The target is an archaeal PIN domain-containing protein.

Target sequence: MEKALYDTNVLIDAVKSGKTLNGYTTVLNIVEFPRALELGLTGITPSLEDYLLAIKISQAMVKKGTPVPAVDAIVAAVAMNRELTLITRDKHFEWIKEEFEELNLQSV

Starting nanobody, numbered sequentially along the chain: QVQLVESGGALVQPGGSLRLSCAASGFTLSEYNVRWYRQAPGKEREWVAGMTAWVGEKSYEDSVKGRFTISRDDARNTVYLQMNSLKPEDTAVYYCNVLDRRRYWGQGTQVTVSS

Co-folded model of the target and the binder:
């Protein structure tokens, strides 16, 4: 299994282009874009650990003056807790990585 | 200023028990998810047990369920790993860890189970 976690915008691009992806996404990303089910990825349900880390991420980003959407904080936490590489076009995650160096990020 | 210090590692006979401690300073341990990892010689570090921030939900790797118990003493700012029914396969350096802006590790404590 590829150690990649795909964000919603990458899932949309993959379905539109007919590309195959291997790895993970979260159930939250699938809720945002249900056609992601066509990709056959493993859907991670966020754990309590993920939500608690996401709260710390959200707090840090508010203090920095660059608040991020809740889903982004949770997705970042899922990636960090499982040492997955987050694949995304969303620049919010670059802001998170500036504060949380453990986030492995691949911007596309 | 953030520091984690493990202690309690020892040489024990198979079937014996040990309690490991992880004392935290520079932060309030109950505000963080905390995990125990172990690393045997020549092997990758592996997750053993975890406890969530605040409510303290506990989780364990399958091979230690029923034998190991994680607990936290908020007054002492310390997390424990009670290890019972020890096996030679439990021989490793044990580390505690918290994840915040980065991963913070202790120095480790050696557990040796010798038959």
């Amino acid at each position: 299994m590829e150690k990649a976690l795909y964000d919603t915008n990458v899932l949309i691009d993959a379905v539109k282009s007919g590309k195959t992806l291997n790895g993970y996404t979260t159930v939250l990303n699938i809720v945002e874009f249900p056609r992601a089910l066509e990709l056959g990825l493993t859907g991670i349900t966020p754990s309590l650990e993920d939500y608690l880390l996401a709260i710390k991420i959200s707090q840090a980003m508010v203090k920095k003056g660059t608040p991020v959407p809740a889903v982004d904080a949770i997705v970042a936490a899922v990636a960090m807790n499982r040492e997955l590489t987050l694949i995304t076009r969303d620049k919010h995650f670059e802001w998170i990585k500036e504060e949380f160096e453990e986030l492995n990020l691949q911007s596309v | 200023q953030v520091q984690l210090v493990e202690s309690g590692g020892a040489l024990v006979q198979p079937g014996g028990s040990l309690r490991l401690s992880c004392a935290a300073s520079g932060f309030t341990l109950s505000e963080y998810n905390v995990r125990w990892y172990r690393q045997a010689p020549g092997k990758e570090r592996e997750w053993v047990a975890g406890m969530t921030a605040w409510v303290g939900e506990k989780s364990y790797e399958d091979s230690v369920k029923g034998r190991f118990t994680i607990s936290r003493d908020d007054a002492r700012n310390t997390v424990y790993l009670q290890m019972n029914s020890l096996k030679p396969e439990d021989t490793a350096v044990y580390y505690c860890n918290v994840l915040d802006r980065r991963r913070y590790w202790g120095q480790g404590t050696q557990v040796t189970v010798s038959s």

All structures and effects on binding are computed estimates, untested by experiment.

The first mutant has tryptophan in place of Val55 in the binder's CDR2 and threonine in place of Asp100 in CDR3. The modelled interface improves. Val55 only grazes target Leu48, whereas the larger indole lies against Leu52, a plausible hydrophobic gain. Thr100 stays peripheral, like the aspartate. Binder Ala53 also gains contact with target Leu52, and binder Glu31 forms a salt bridge with target Lys56. The replacements cannot be credited separately, and both enter the baseline, the best design so far.

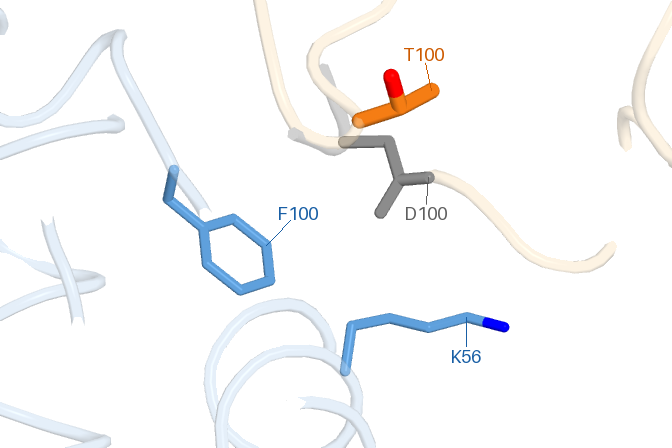
Threonine in place of Asp100 near target Lys56 and Phe100, with the old side chain gray, the new one orange and target residues blue. Dashes in these pictures mark polar contacts in a single prediction; the description keeps to bonds found in a majority of the models.

With tyrosine in place of Leu99 and alanine in place of Arg103, both in CDR3, predicted affinity decreases sharply. The baseline leucine rests against target Leu53, Met80 and Glu102, while the arginine hydrogen-bonds to the Met80 backbone and pairs with Glu102. Alanine can do neither job, and tyrosine may be too bulky, but the mutant has no reliable pose in which to check. Neither is kept.

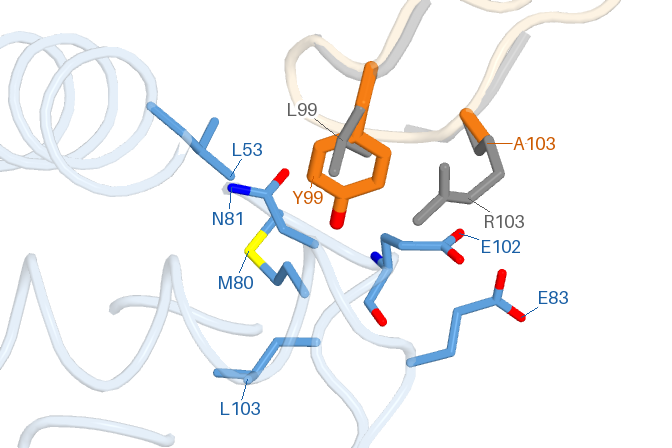
Tyrosine in place of Leu99 and alanine in place of Arg103, overlaid on the baseline pose beside target Leu53, Met80 and Glu102.

Isoleucine in place of Asn33 in CDR1, with leucine in place of Trp55, is predicted to be very damaging. No convincing complex emerges. Asn33 normally hydrogen-bonds to the backbone of target Glu49, which an isoleucine side chain cannot do, and leucine offers target Leu52 less surface than tryptophan. The baseline stands.

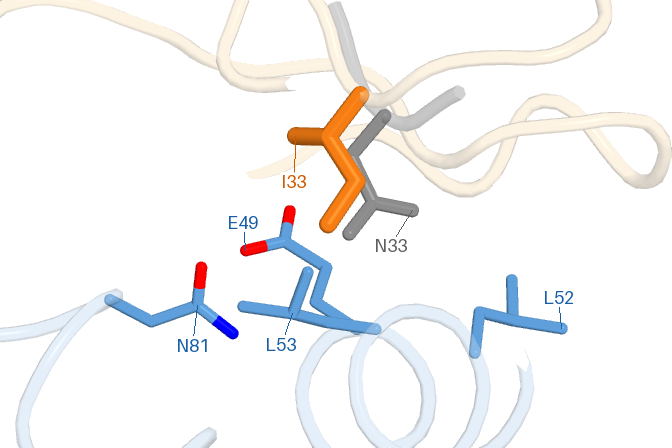
Isoleucine in place of Asn33, with target Glu49, Leu52 and Leu53.

Next come valine in place of Tyr32 in CDR1 and aspartate in place of Thr100. The pair is predicted to be tolerated, with essentially no change. Valine largely gives up the tyrosine's contact with target Lys56, which now forms its salt bridge with binder Asp100 instead of Glu31. Binder Leu99 also picks up target Asn81. The gains and losses probably cancel, and the baseline keeps Tyr32 and Thr100.

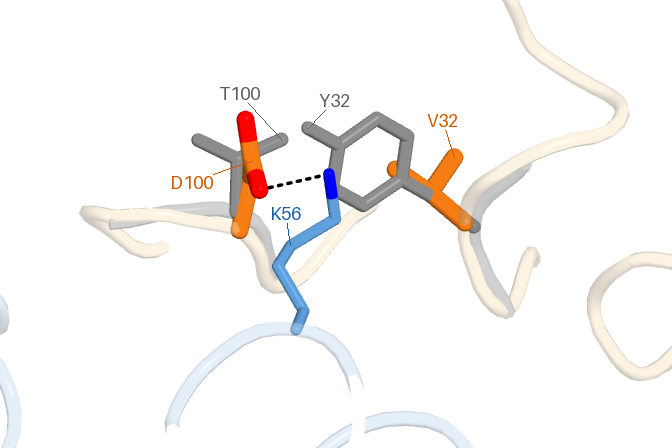
Valine in place of Tyr32 and aspartate in place of Thr100, around target Lys56.

Given leucine in place of Tyr32 and leucine in place of Arg101 in CDR3, the nanobody is far less likely to bind, by the model. Its placement is uncertain. In the baseline, Arg101 makes a salt bridge and a hydrogen bond with target Glu99, lies on Phe100 and pairs backbone to backbone with Glu101. Losing that charge along with the ring against target Lys56 may be too much at once, and both replacements are dropped.

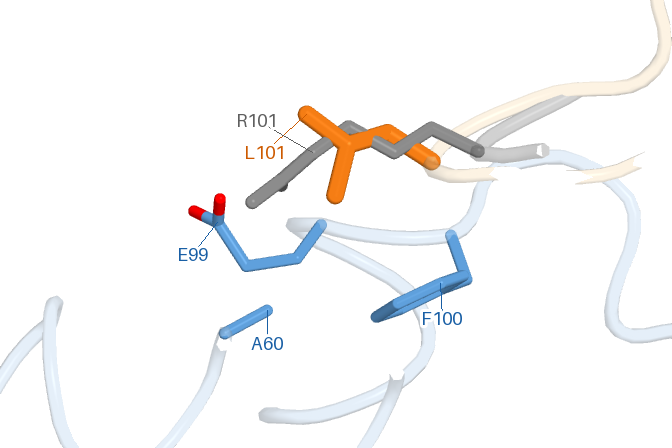
Leucine in place of Arg101, near target Ala60, Glu99 and Phe100.

The modelled interface deteriorates badly with isoleucine in place of Arg102 and lysine in place of Arg103. These CDR3 arginines pair with target Glu101 and Glu102, respectively, in an acidic loop. Isoleucine removes a charge, while lysine keeps one but lacks the branched hydrogen-bonding group of arginine. Either could matter, as no dependable pose is found. The arginines stay.

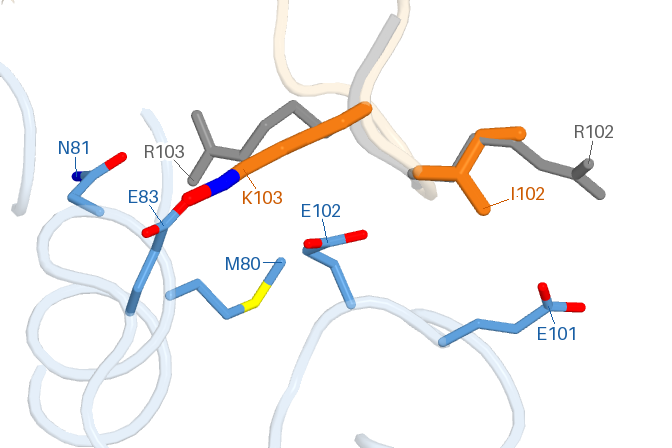
Isoleucine in place of Arg102 and lysine in place of Arg103, facing target Met80, Glu83, Glu101 and Glu102.

A mutant with tryptophan in place of Ala53 in CDR2, again with lysine in place of Arg103, is predicted to bind much more weakly. It cannot be positioned with confidence and is set aside. Ala53 already touches target Leu52, so an indole may not fit. The recurring lysine raises the suspicion that charge alone is insufficient at binder position 103.

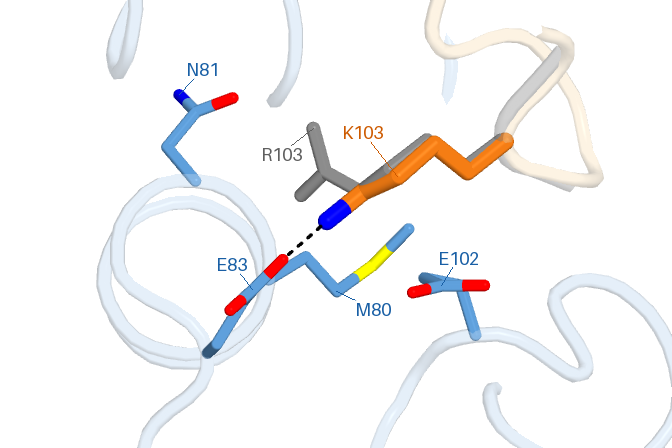
Lysine in place of Arg103, beside target Met80, Glu83 and Glu102.

Glycine in place of Asn33, with tyrosine in place of Arg103, brings a steep decrease in predicted affinity. Both original side chains hydrogen-bond to the target's backbone, at Glu49 and Met80, and such bonds demand precise geometry. Glycine has no side chain to offer and tyrosine cannot form a salt bridge, which may explain why no clear binding mode appears. The baseline is unchanged.

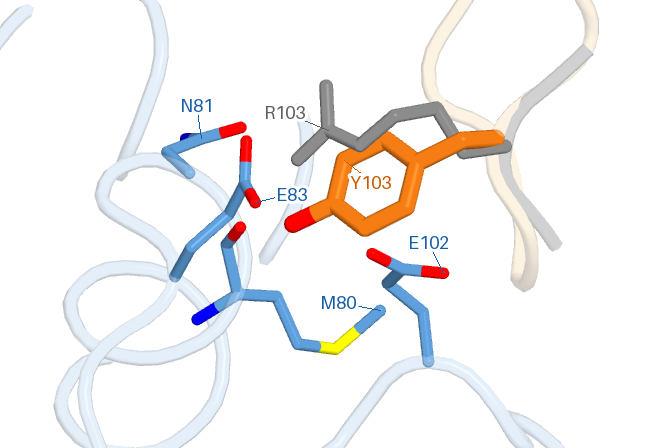
Tyrosine in place of Arg103, superimposed on the baseline pose near target Met80, Glu83 and Glu102.

Putting arginine in place of Leu99 and lysine in place of Arg102 is predicted to be strongly damaging. The model settles on no credible arrangement. Although the target is acidic nearby, binder Leu99 sits partly on its nonpolar Leu53 and Met80, where burying a charge is likely to be costly. Lysine might still pair with target Glu101, but neither replacement goes forward.

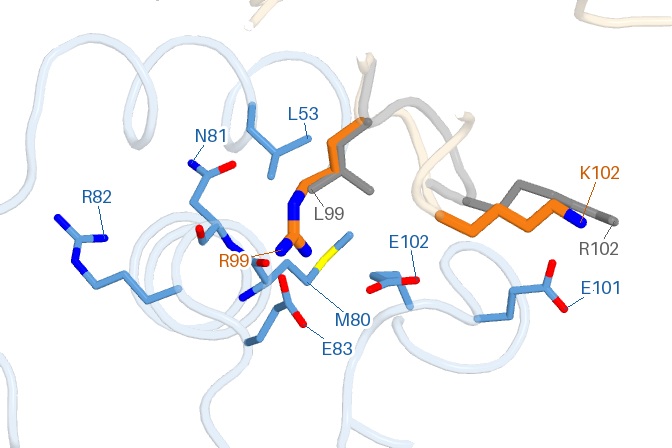
Arginine in place of Leu99 and lysine in place of Arg102, laid onto the baseline pose by target Leu53, Met80 and Glu101.

With aspartate in place of Tyr32 and tryptophan in place of Arg102, binding becomes much less likely, by the model. Aspartate could in principle pair with target Lys56, but it sacrifices the ring that lies against that lysine, and tryptophan forfeits the salt bridge to target Glu101. This reading rests on baseline contacts, since the mutant's pose is unreliable. It is discarded.

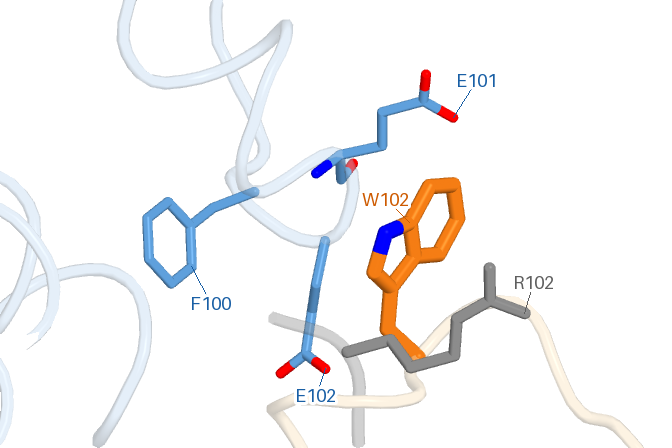
Tryptophan in place of Arg102, with target Phe100, Glu101 and Glu102.

Aspartate in place of Tyr32 returns, now with histidine in place of Asn33, and the modelled interface deteriorates severely. No trustworthy complex results. Histidine can donate a hydrogen bond, but its larger ring may not meet the backbone of target Glu49 as asparagine does. The aspartate could equally be responsible, and the baseline retains both original residues.

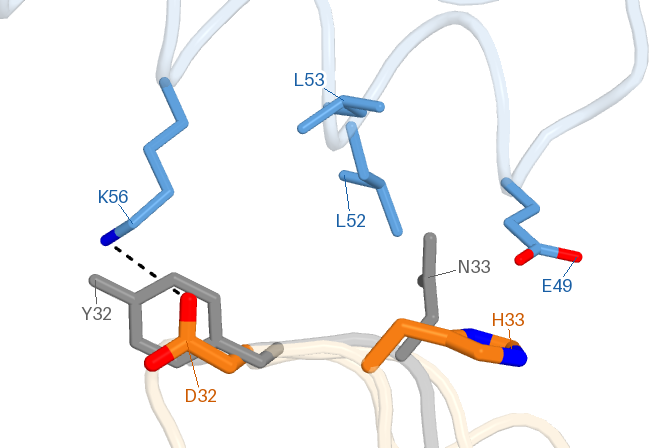
Aspartate in place of Tyr32 and histidine in place of Asn33, near target Glu49 and Lys56.

Combining tryptophan in place of Ala53 with arginine in place of Leu99 leaves the nanobody predicted to bind far more weakly. Again the pose is unresolved, and the mutant is dropped. Both replacements enlarge side chains already touching the target, at Leu52 and at Leu53 and Met80, so crowding is a reasonable guess.

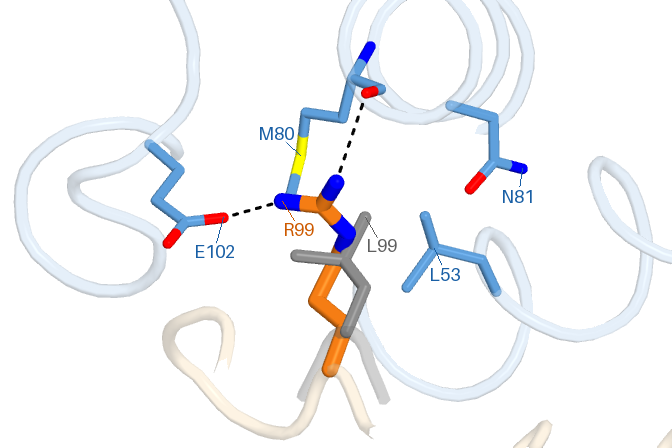
Arginine in place of Leu99, among target Leu53, Met80, Asn81 and Glu102.

For tryptophan in place of Tyr32 and leucine in place of Arg101, predicted affinity decreases. Here the complex is interpretable: Trp32 still lies against target Lys56, and Leu101 keeps the contact with target Phe100 and the backbone bond to Glu101. The links to target Glu99 vanish, and binder Arg35 shifts its hydrogen bond from the backbone of target Asn81 to the side chain. This falls short of the baseline, but the decline is milder than with leucine at both positions, suggesting that an aromatic ring suits position 32 better.

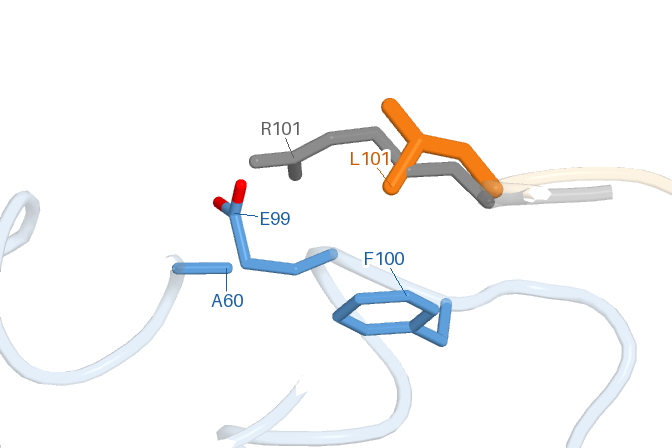
Leucine in place of Arg101, shown with target Ala60, Glu99 and Phe100.

Methionine in place of Thr100, with asparagine in place of Arg101, is predicted to be highly advantageous. Met100 only skims target Leu53, Met80 and Phe100, as threonine did. Asn101 gives up target Glu99 but stays on Phe100, and its backbone now hydrogen-bonds with target Glu102 as well as Glu101. Binder Leu99 adds contact with target Asn81. Better seating of CDR3 along the target loop may outweigh the lost salt bridge, though the contacts explain so large a gain only partly, and neither replacement is tested alone. This mutant becomes the baseline.

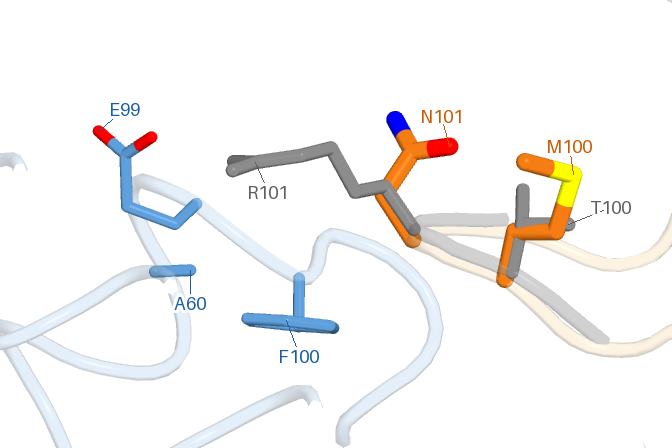
Methionine in place of Thr100 and asparagine in place of Arg101, near target Glu99 and Phe100.

On that background, valine in place of Leu99 and histidine in place of Arg103 make the modelled interface deteriorate drastically. No well-defined pose remains. Valine may be too short to span target Leu53, Met80, Asn81 and Glu102, and a mostly neutral histidine is a poor substitute for an arginine that now bridges both Glu83 and Glu102. Neither is adopted.

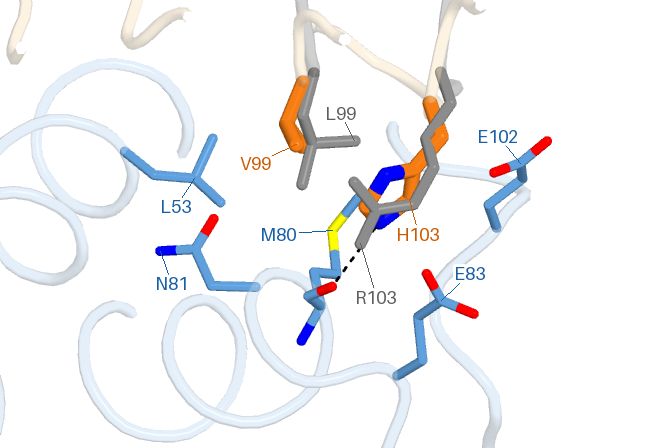
Valine in place of Leu99 and histidine in place of Arg103, with target Leu53, Met80, Glu83 and Glu102.

With valine in place of Thr52 in CDR2 and leucine in place of Arg103, the mutant is predicted to bind much more weakly. It has no convincing placement and is not kept. Valine resembles the threonine that touches target Leu48, so the likelier cause is an uncharged leucine facing the target's glutamates, although the two effects are not separated.

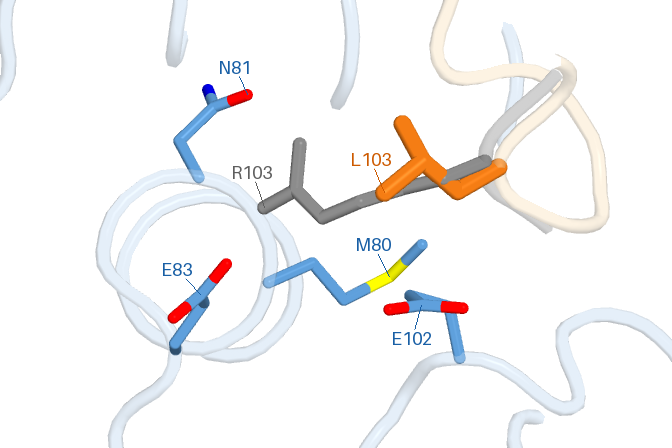
Leucine in place of Arg103, beside target Met80, Glu83 and Glu102.

The best design overall has tryptophan in place of Val55, methionine in place of Asp100 and asparagine in place of Arg101. Its interface is modelled with confidence, and it is predicted to bind much more tightly than the starting nanobody.

Final sequence: QVQLVESGGALVQPGGSLRLSCAASGFTLSEYNVRWYRQAPGKEREWVAGMTAWWGEKSYEDSVKGRFTISRDDARNTVYLQMNSLKPEDTAVYYCNVLMNRRYWGQGTQVTVSS

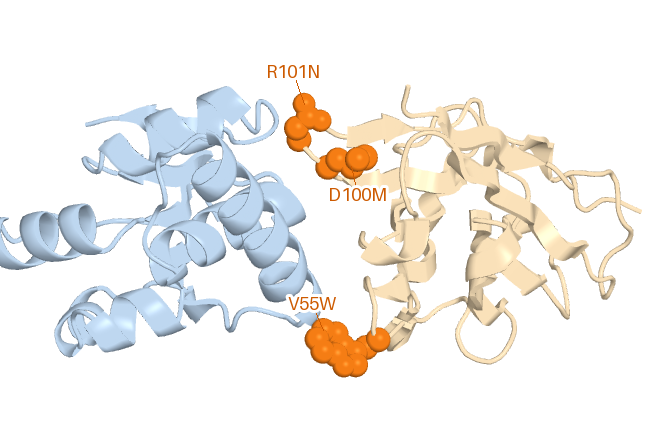
The final complex, target pale blue and binder pale orange, with side chains that differ from the start as orange spheres.

The predictions favor nonpolar cover for the target's helical surface: binder Trp55 over Leu48 and Leu52, a small Ala53 beside it, and Leu99 against Leu53 and Met80. They favor arginines at binder positions 102 and 103 for the acidic loops, with Asn101 bonding backbone to backbone alongside Met100, whose own contacts are slight. Target Glu49 is served by the binder's Asn33 and a salt bridge from Arg35, and target Lys56 by an aromatic residue at 32 and a nearby carboxylate, although valine at 32 is tolerated alongside Asp100. The salt bridge to target Glu99 appears dispensable. The changes to avoid are bulk at binder position 53 and replacements of Asn33, Leu99, Arg102 or Arg103, even lysine for arginine, bearing in mind that each was modelled only together with a second replacement.